Interviewer: What is the target?

Designer: A DUF2262 domain-containing protein from Gammaproteobacteria, possibly just one domain of it. All structures and outcomes here are computed, not measured.

Interviewer: The target sequence is MFPFLKKALSGRNKPSIEIVHDRLGPMTFLESEGYWEAASGEVFHSIPGDASGPYPQSVQFILSKLAELDHYFDKCSEYLVSIASGWDSIPKGMAASELFQVSAISVDTADNREWEICFETRPEFRWIHIGLQFENEEILSNDIST

The starting minibinder is DRLEFFRRYLRLRRRHRDLTPEEAARRRAARADDAADALDFLFGGDADALFSRGASPYAEDGFPVFRQFIP

Backbone model:
Amino acid sequence: MFPFLKKALSGRNKPSIEIVHDRLGPMTFLESEGYWEAASGEVFHSIPGDASGPYPQSVQFILSKLAELDHYFDKCSEYLVSIASGWDSIPKGMAASELFQVSAISVDTADNREWEICFETRPEFRWIHIGLQFENEEILSNDIST
Amino acid sequence: DRLEFFRRYLRLRRRHRDLTPEEAARRRAARADDAADALDFLFGGDADALFSRGASPYAEDGFPVFRQFIP
Repeated sequence: MFPFLKKALSGRNKPSIEIVHDRLGPMTFLESEGYWEAASGEVFHSIPGDASGPYPQSVQFILSKLAELDHYFDKCSEYLVSIASGWDSIPKGMAASELFQVSAISVDTADNREWEICFETRPEFRWIHIGLQFENEEILSNDIST
Repeated sequence: DRLEFFRRYLRLRRRHRDLTPEEAARRRAARADDAADALDFLFGGDADALFSRGASPYAEDGFPVFRQFIP
């Protein structure tokens, strides 16, 4: 990472480490980051691991969140509406499900304690990206980008 | 490109995972002028509204993100 720091090393290709997971599809190991990426579906994932694979407990954590996605969407919905209310170009009075769709669910720590659900506005609205950061079942913070 | 955004966002957010509420409040109070034009472009002139809502920028390389802590 550092000597590149730049540019000379950015032109060198390193073989990707890839697997195909039967539930999450193709995954790529981002070695410099220490995370496996699943990005073939509409909802993206980033999962901690090493060159041998994503950590199994974190894969299982992601799968369990996907199975309960409606529950977690509902849990996030008041925060999503509150954030959207700051933009005049976003209609007022709409439910979170009418404004946003889930774009990613990722795990940050190997013990699954820190994780994130990301949302994007639906295509007919101004694009806004919101990540809601969890510690276990508690929403601690959000990150907004456009 | 959704995937390029996803990768950049996660790398940036994870680098700033230790940003404390205290440090975020200092950045909010100081207003980060060096990112102001990029923020105005990206938010259509709404950057001041984000600051007034307590969001704090932690932009890197022209990729601005605003963080809010939930009480």

Where is the site?

Designer: Mostly on the target's strands. The binder's first helix lies across target F44, S46 and H129 and the acidic E37, E116 and E120. A binder strand pairs with the target's L140 to I144 stretch, and later helices approach target W87 and R126.

Interviewer: Take L to N at position 10. Binder L10, in the first helix, only grazes target S46, S106 and E116. Is this mutant expected to keep, gain or lose binding?

Designer: It is likely to gain binding, and it becomes the running best. N10 hydrogen-bonds to target S46. A small amide probably suits these polar neighbours better than leucine.

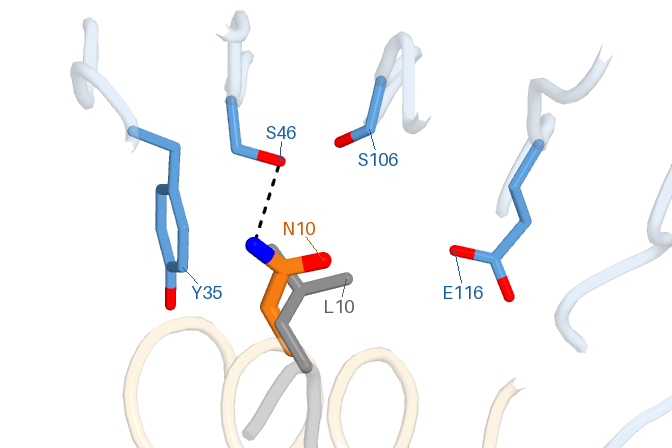
L to N at position 10 near target Y35, S46, S106 and E116, with the old side chain gray, the new one orange and target residues blue. Throughout, dashed lines are the polar contacts of just the one model drawn; some don't hold up in repeat predictions, and the text doesn't count them.

Interviewer: Binder D46, in the fourth helix, touches and hydrogen-bonds to target W87 and forms a salt bridge with R126. Would D to A at position 46 loosen the grip?

Designer: No, the predicted grip tightens, and this change carries forward too. A46 still rests against W87, and the backbone of binder L42 gains hydrogen bonds to target R126 and T146. A smaller side chain may let this region settle closer, outweighing the lost salt bridge.

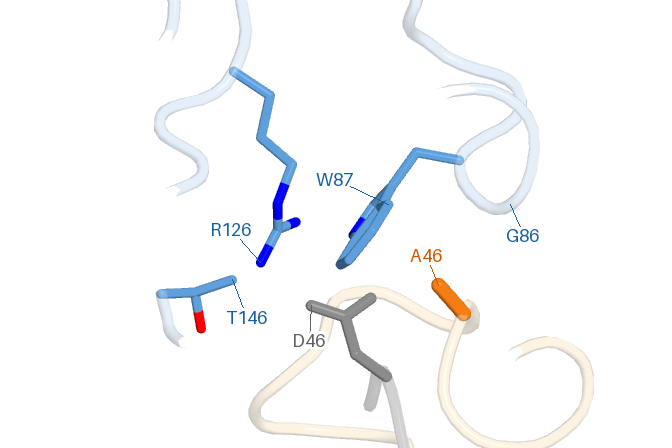
D to A at position 46, with target G86, W87, R126 and T146.

Interviewer: Binder F6, in the first helix, contacts target E37, F44, H45 and A104. Could F to M at position 6 weaken the interaction?

Designer: Yes, it likely does. M6 keeps F44 and reaches H129 but leaves the others. A flexible chain may fill this spot less firmly.

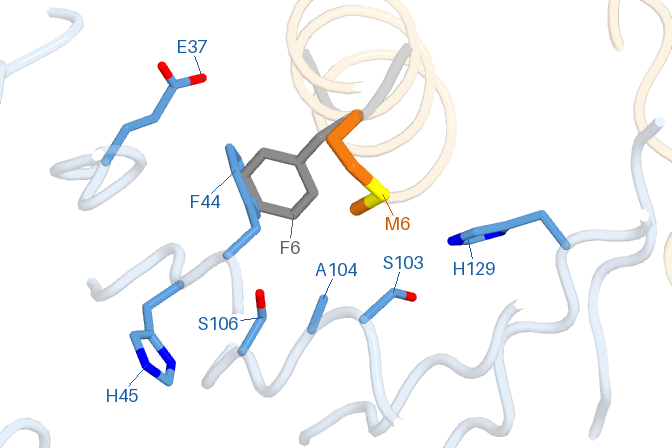
F to M at position 6, with target E37, F44, H45, A104 and H129.

Interviewer: Binder Y58, in the first strand, leans on target D143 and hydrogen-bonds to it. Where does Y to I at position 58 stand against the running best?

Designer: About level in the predictions, so Y58 stays. I58 hardly reaches D143, which suggests that hydrogen bond is dispensable.

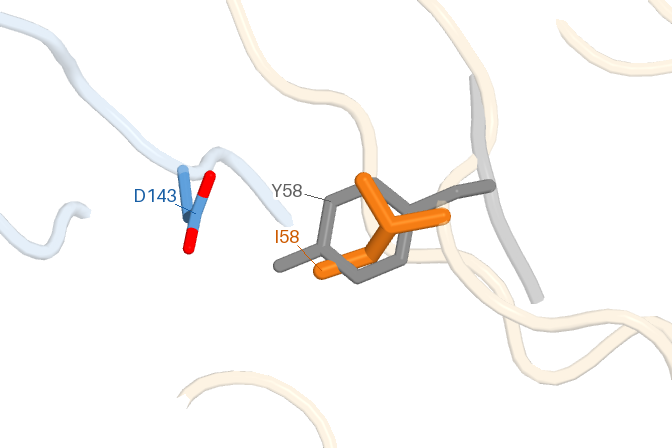
Y to I at position 58, with target D143.

Interviewer: Binder F69, in the second strand, only brushes target L140 and S141. What is expected of F to T at position 69?

Designer: It is likely to lose a great deal of binding. T69 brushes the same residues, so its own contacts don't explain this. Neighbouring binder I70 loses target I139, hinting that the ring helps position the strand's end.

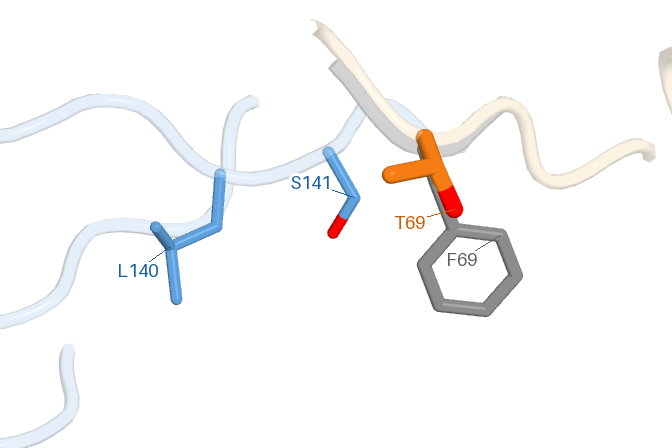
F to T at position 69, with target L140 and S141.

Interviewer: Binder R13, in the first helix, forms salt bridges with target D108 and E116. Would R to L at position 13 cost grip?

Designer: Yes, the modelled grip loosens sharply. L13 touches target Q133, but the salt bridges vanish, as does the bond from binder N10 to target S46. This acidic patch appears to need a positive partner.

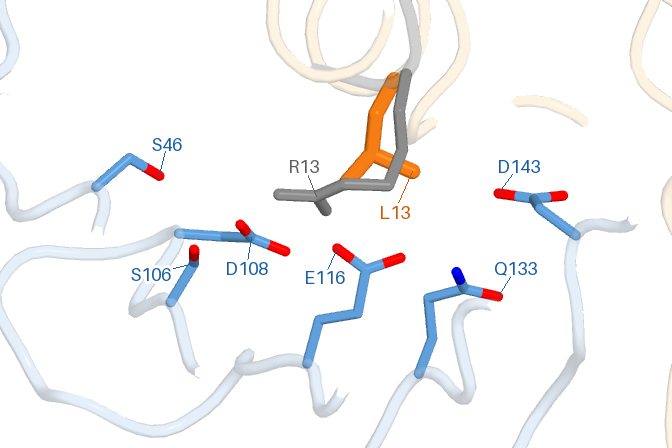
R to L at position 13, with target D108, E116 and Q133.

Interviewer: Now N to H at position 10 with A to I at position 46. In the running best, N10 hydrogen-bonds to target Y35 and S46, and A46 touches W87. Could the pair weaken binding?

Designer: Yes, it likely does. H10 keeps the S46 bond and I46 still meets W87, but binder R14 loses its hydrogen bonds to target S46 and V107. Extra bulk may be the trouble, though neither change can be singled out.

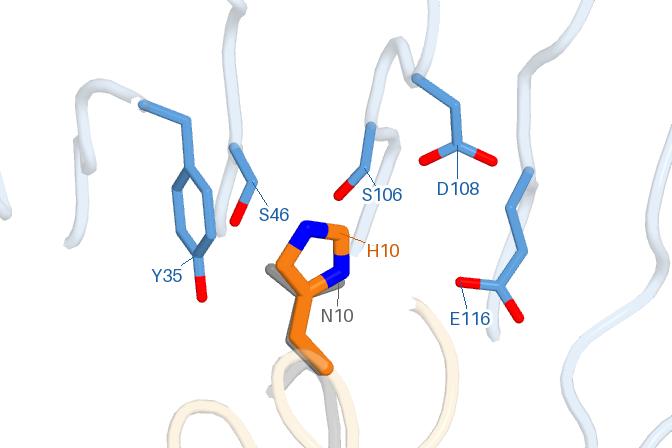
N to H at position 10, with target Y35, S46 and D108.

Interviewer: Binder R67, in the second strand, lies against target D143 in a salt bridge. Where does R to F at position 67 stand?

Designer: Far behind the running best, as predicted. F67 contacts target I144 and T146 instead, with a backbone bond to I144, while binder L42 and F43 lose backbone bonds to the target. The charge pair probably helps hold the strand in place.

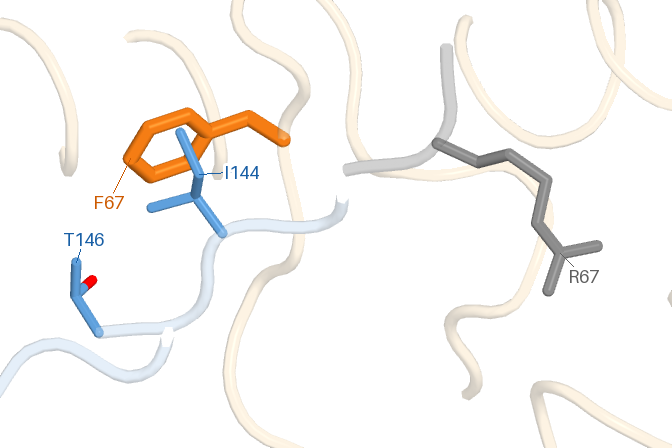
R to F at position 67, with target I144 and T146 and the old binder laid onto the new pose.

Interviewer: Binder R2, at the start of the first helix, forms salt bridges with target E42 and E120 and touches F44. Does R to F at position 2 keep, gain or lose binding?

Designer: It is likely to lose binding. F2 lies against target F44, S103, E120, W127 and H129, but that broad contact apparently cannot replace the charge pairing.

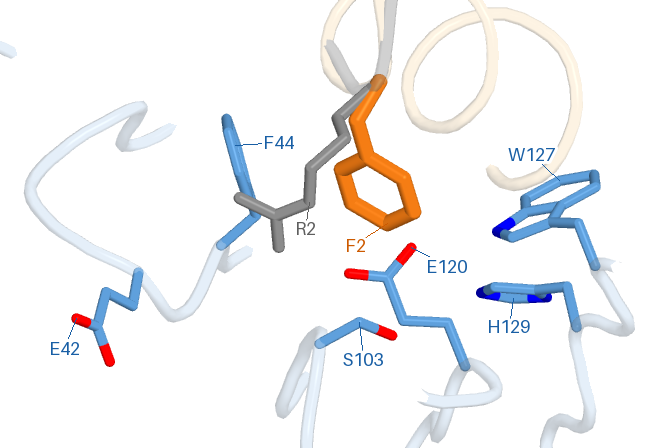
R to F at position 2, with target E42, F44, E120, W127 and H129.

Interviewer: Back to binder F69, with its light touch on target L140 and S141. Would F to M at position 69 loosen the grip?

Designer: Yes, greatly, in the prediction. M69 presses on S141, yet binder I70 again loses target I139. Being hydrophobic seems insufficient here; the ring's shape may matter.

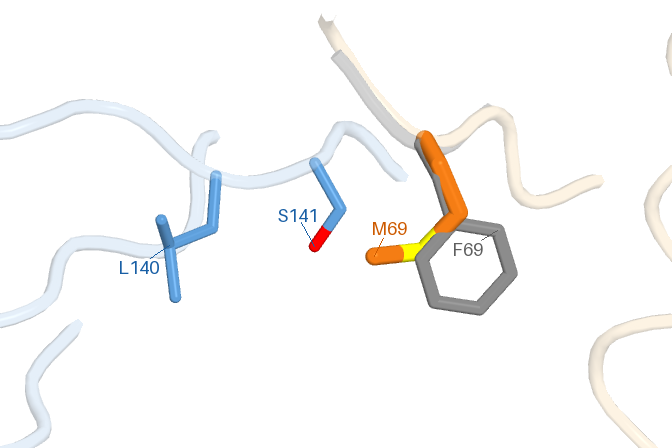
F to M at position 69, with target L140 and S141.

Interviewer: Next is F to Y at position 6 with R to I at position 15. Binder F6 sits against target E37, F44, H45 and A104, and R15 pairs with E33. Could these weaken the interaction?

Designer: Yes, likely by a lot. Y6 hydrogen-bonds to target S103 and H129, I15 finds no lasting partner, and binder R2 loses its salt bridge to target E120. The hydroxyl may shift the helix, or the missing charge may hurt; this mutant cannot separate them.

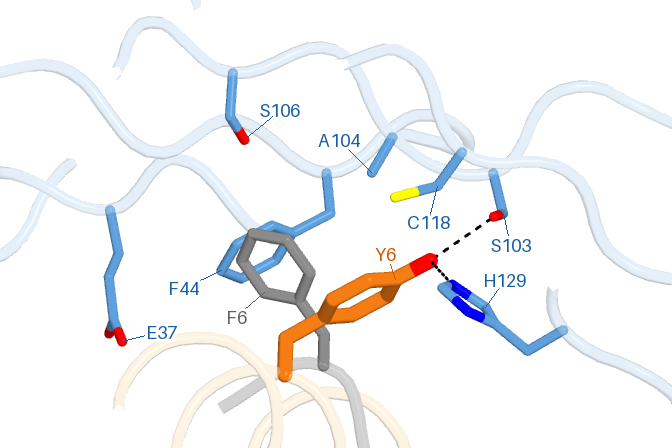
F to Y at position 6, with target F44, S103, A104 and H129.

Interviewer: Binder A46 rests on target W87. Where does A to L at position 46 stand?

Designer: It is predicted to fall behind. L46 still touches W87, but binder L42 and F43 lose their backbone bonds to target R126, T146 and W87. That fits the idea that a small residue allows a close approach.

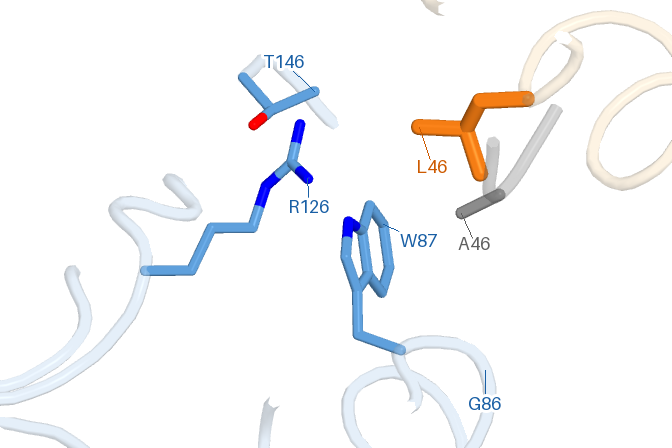
A to L at position 46, with target G86, W87, R126 and T146.

Interviewer: Binder I70, just past the second strand, nestles against target Y79, I139, L140 and S141. What is expected of I to N at position 70?

Designer: It is likely to lose binding. N70 keeps the backbone bond to L140 but none of the packing. An amide is presumably a poor match for this largely hydrophobic patch.

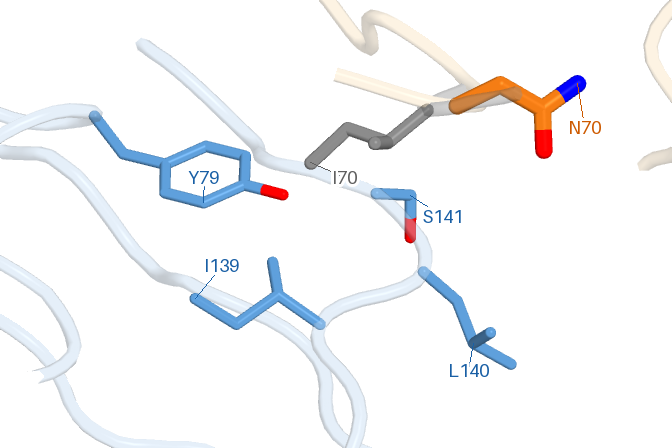
I to N at position 70, with target Y79, I139, L140 and S141.

Interviewer: Would F to Y at position 69, where the binder skims target L140 and S141, lose grip?

Designer: No, the predicted grip stays about the same, and F69 is retained. Y69 skims the same residues. Set beside threonine and methionine, this suggests an aromatic ring is what counts, perhaps by supporting the binder's own structure.

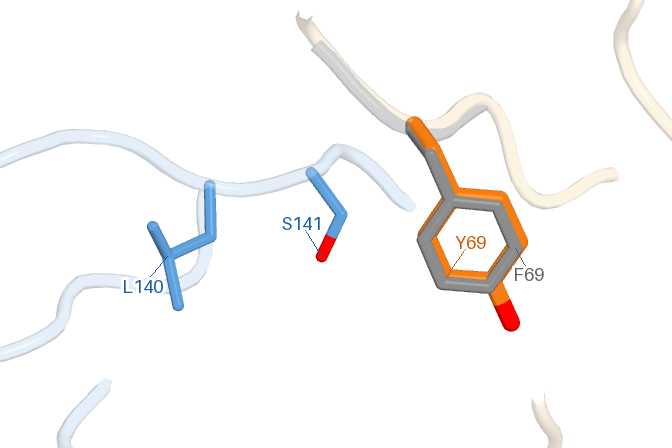
F to Y at position 69, with target L140 and S141.

Interviewer: Consider F to L at position 6 with P to F at position 64. Binder F6 contacts target E37, F44, H45 and A104, while P64, in the second strand, grazes S145. Could these weaken the interaction?

Designer: Unlikely; they should strengthen it, and this mutant becomes the running best. L6 meets target F44 and H129, binder R7 and N10 also reach F44, and F64 only grazes I144 and S145. Methionine at 6 has the same partners yet fares worse, so contacts alone don't explain the gain. Leucine's shape or relief from proline in a strand could be responsible.

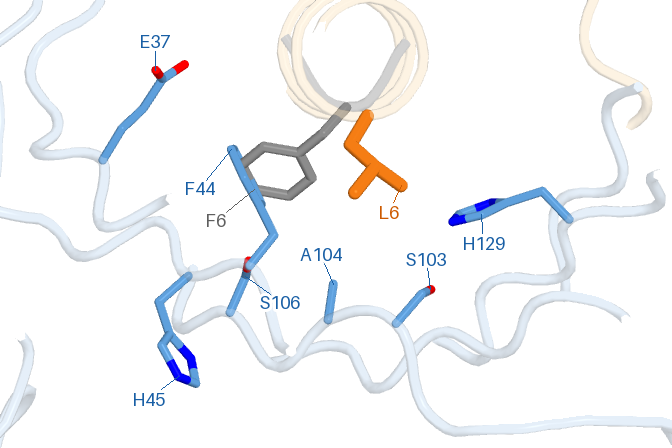
F to L at position 6, with target E37, F44, H45, A104 and H129.

Interviewer: Binder S52, in the fourth helix, has no stable target contact, and F66, in the second strand, pairs through its backbone with target I144. Where does S to A at position 52 with F to V at position 66 stand?

Designer: Behind the running best in the predictions. A52 still has no partner and V66 keeps the pairing, so these contacts leave the loss unexplained.

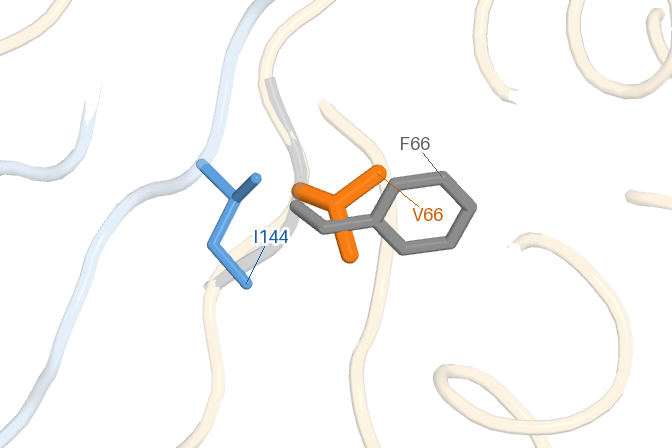
F to V at position 66, with target I144.

Interviewer: Binder L42, in the third helix, bonds through its backbone to target R126 and T146, and L50, in the fourth, lightly touches W87 and I144. What about L to V at position 42 with L to I at position 50?

Designer: That is likely to lose binding. V42 keeps those bonds and I50 leans on W87. Both new residues branch near the backbone, which helices tend to disfavor, but either could be the cause.

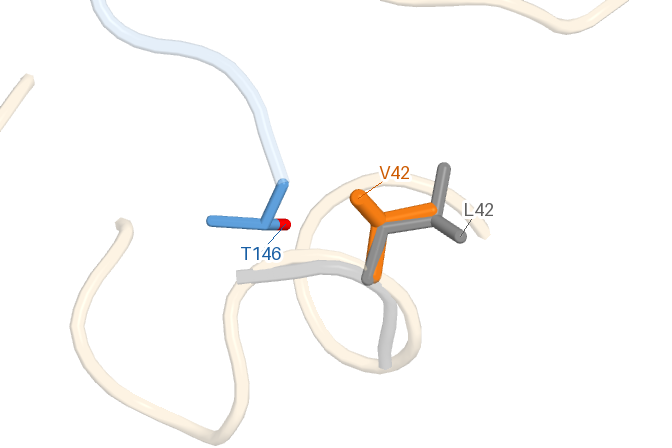
L to V at position 42, with target T146.

Interviewer: Would L to V at position 42 with F to V at position 66 lose grip? The old residues use their backbones, L42 to target R126 and T146 and F66 to I144.

Designer: Yes, the computed grip loosens greatly. V42 loses T146, while V66 stays paired with I144. Smaller side chains may leave the binder less well supported.

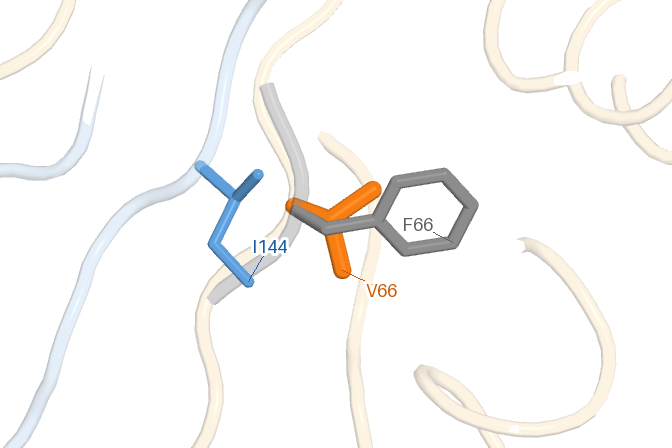
F to V at position 66, with target I144.

Interviewer: Could F to V at position 66 alone, at that backbone pairing with target I144, weaken the interaction?

Designer: Yes, it likely weakens it greatly. The pairing survives, though binder R53 loses its hydrogen bond to target S82. This change suffices for a large loss and could account for both earlier mutants containing it. The ring may brace the binder internally.

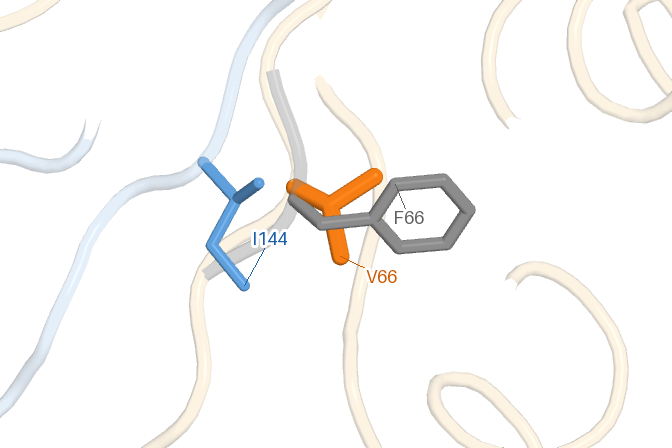
F to V at position 66, with target I144.

Interviewer: Which design is best overall?

Designer: The one with F to L at position 6, L to N at 10, D to A at 46 and P to F at 64. It is predicted to bind far better than the start, with a confidently modelled interface. Its sequence is DRLEFLRRYNRLRRRHRDLTPEEAARRRAARADDAADALDFLFGGAADALFSRGASPYAEDGFFVFRQFIP

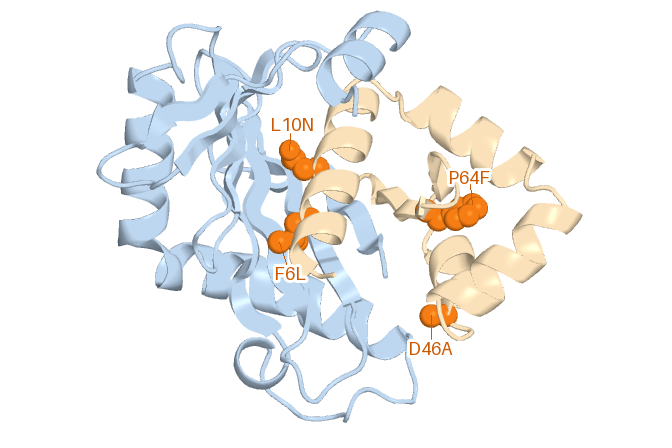
The final complex, with the target pale blue, the binder pale orange and side chains that differ from the start as orange spheres.

Interviewer: What does this target want from a binder?

Designer: Along the first helix, the predictions favor arginines at binder positions 2 and 13 facing the target's acidic residues, and a small polar residue at 10 for target S46. Leucine at 6, against target F44, is favored only as tried alongside phenylalanine at 64. Position 46 does best small, beside target W87.

On the strand side, they favor backbone pairing with target L140 to I144, arginine at binder 67 for target D143, and a hydrophobic residue at 70. Aromatic rings at 66 and 69 seem important despite little side-chain contact with the target, whereas 58 tolerates isoleucine. The predictions argue against trading those arginines for hydrophobic residues, adding bulk at 46, making 70 polar, or removing a ring just because it looks idle at the interface.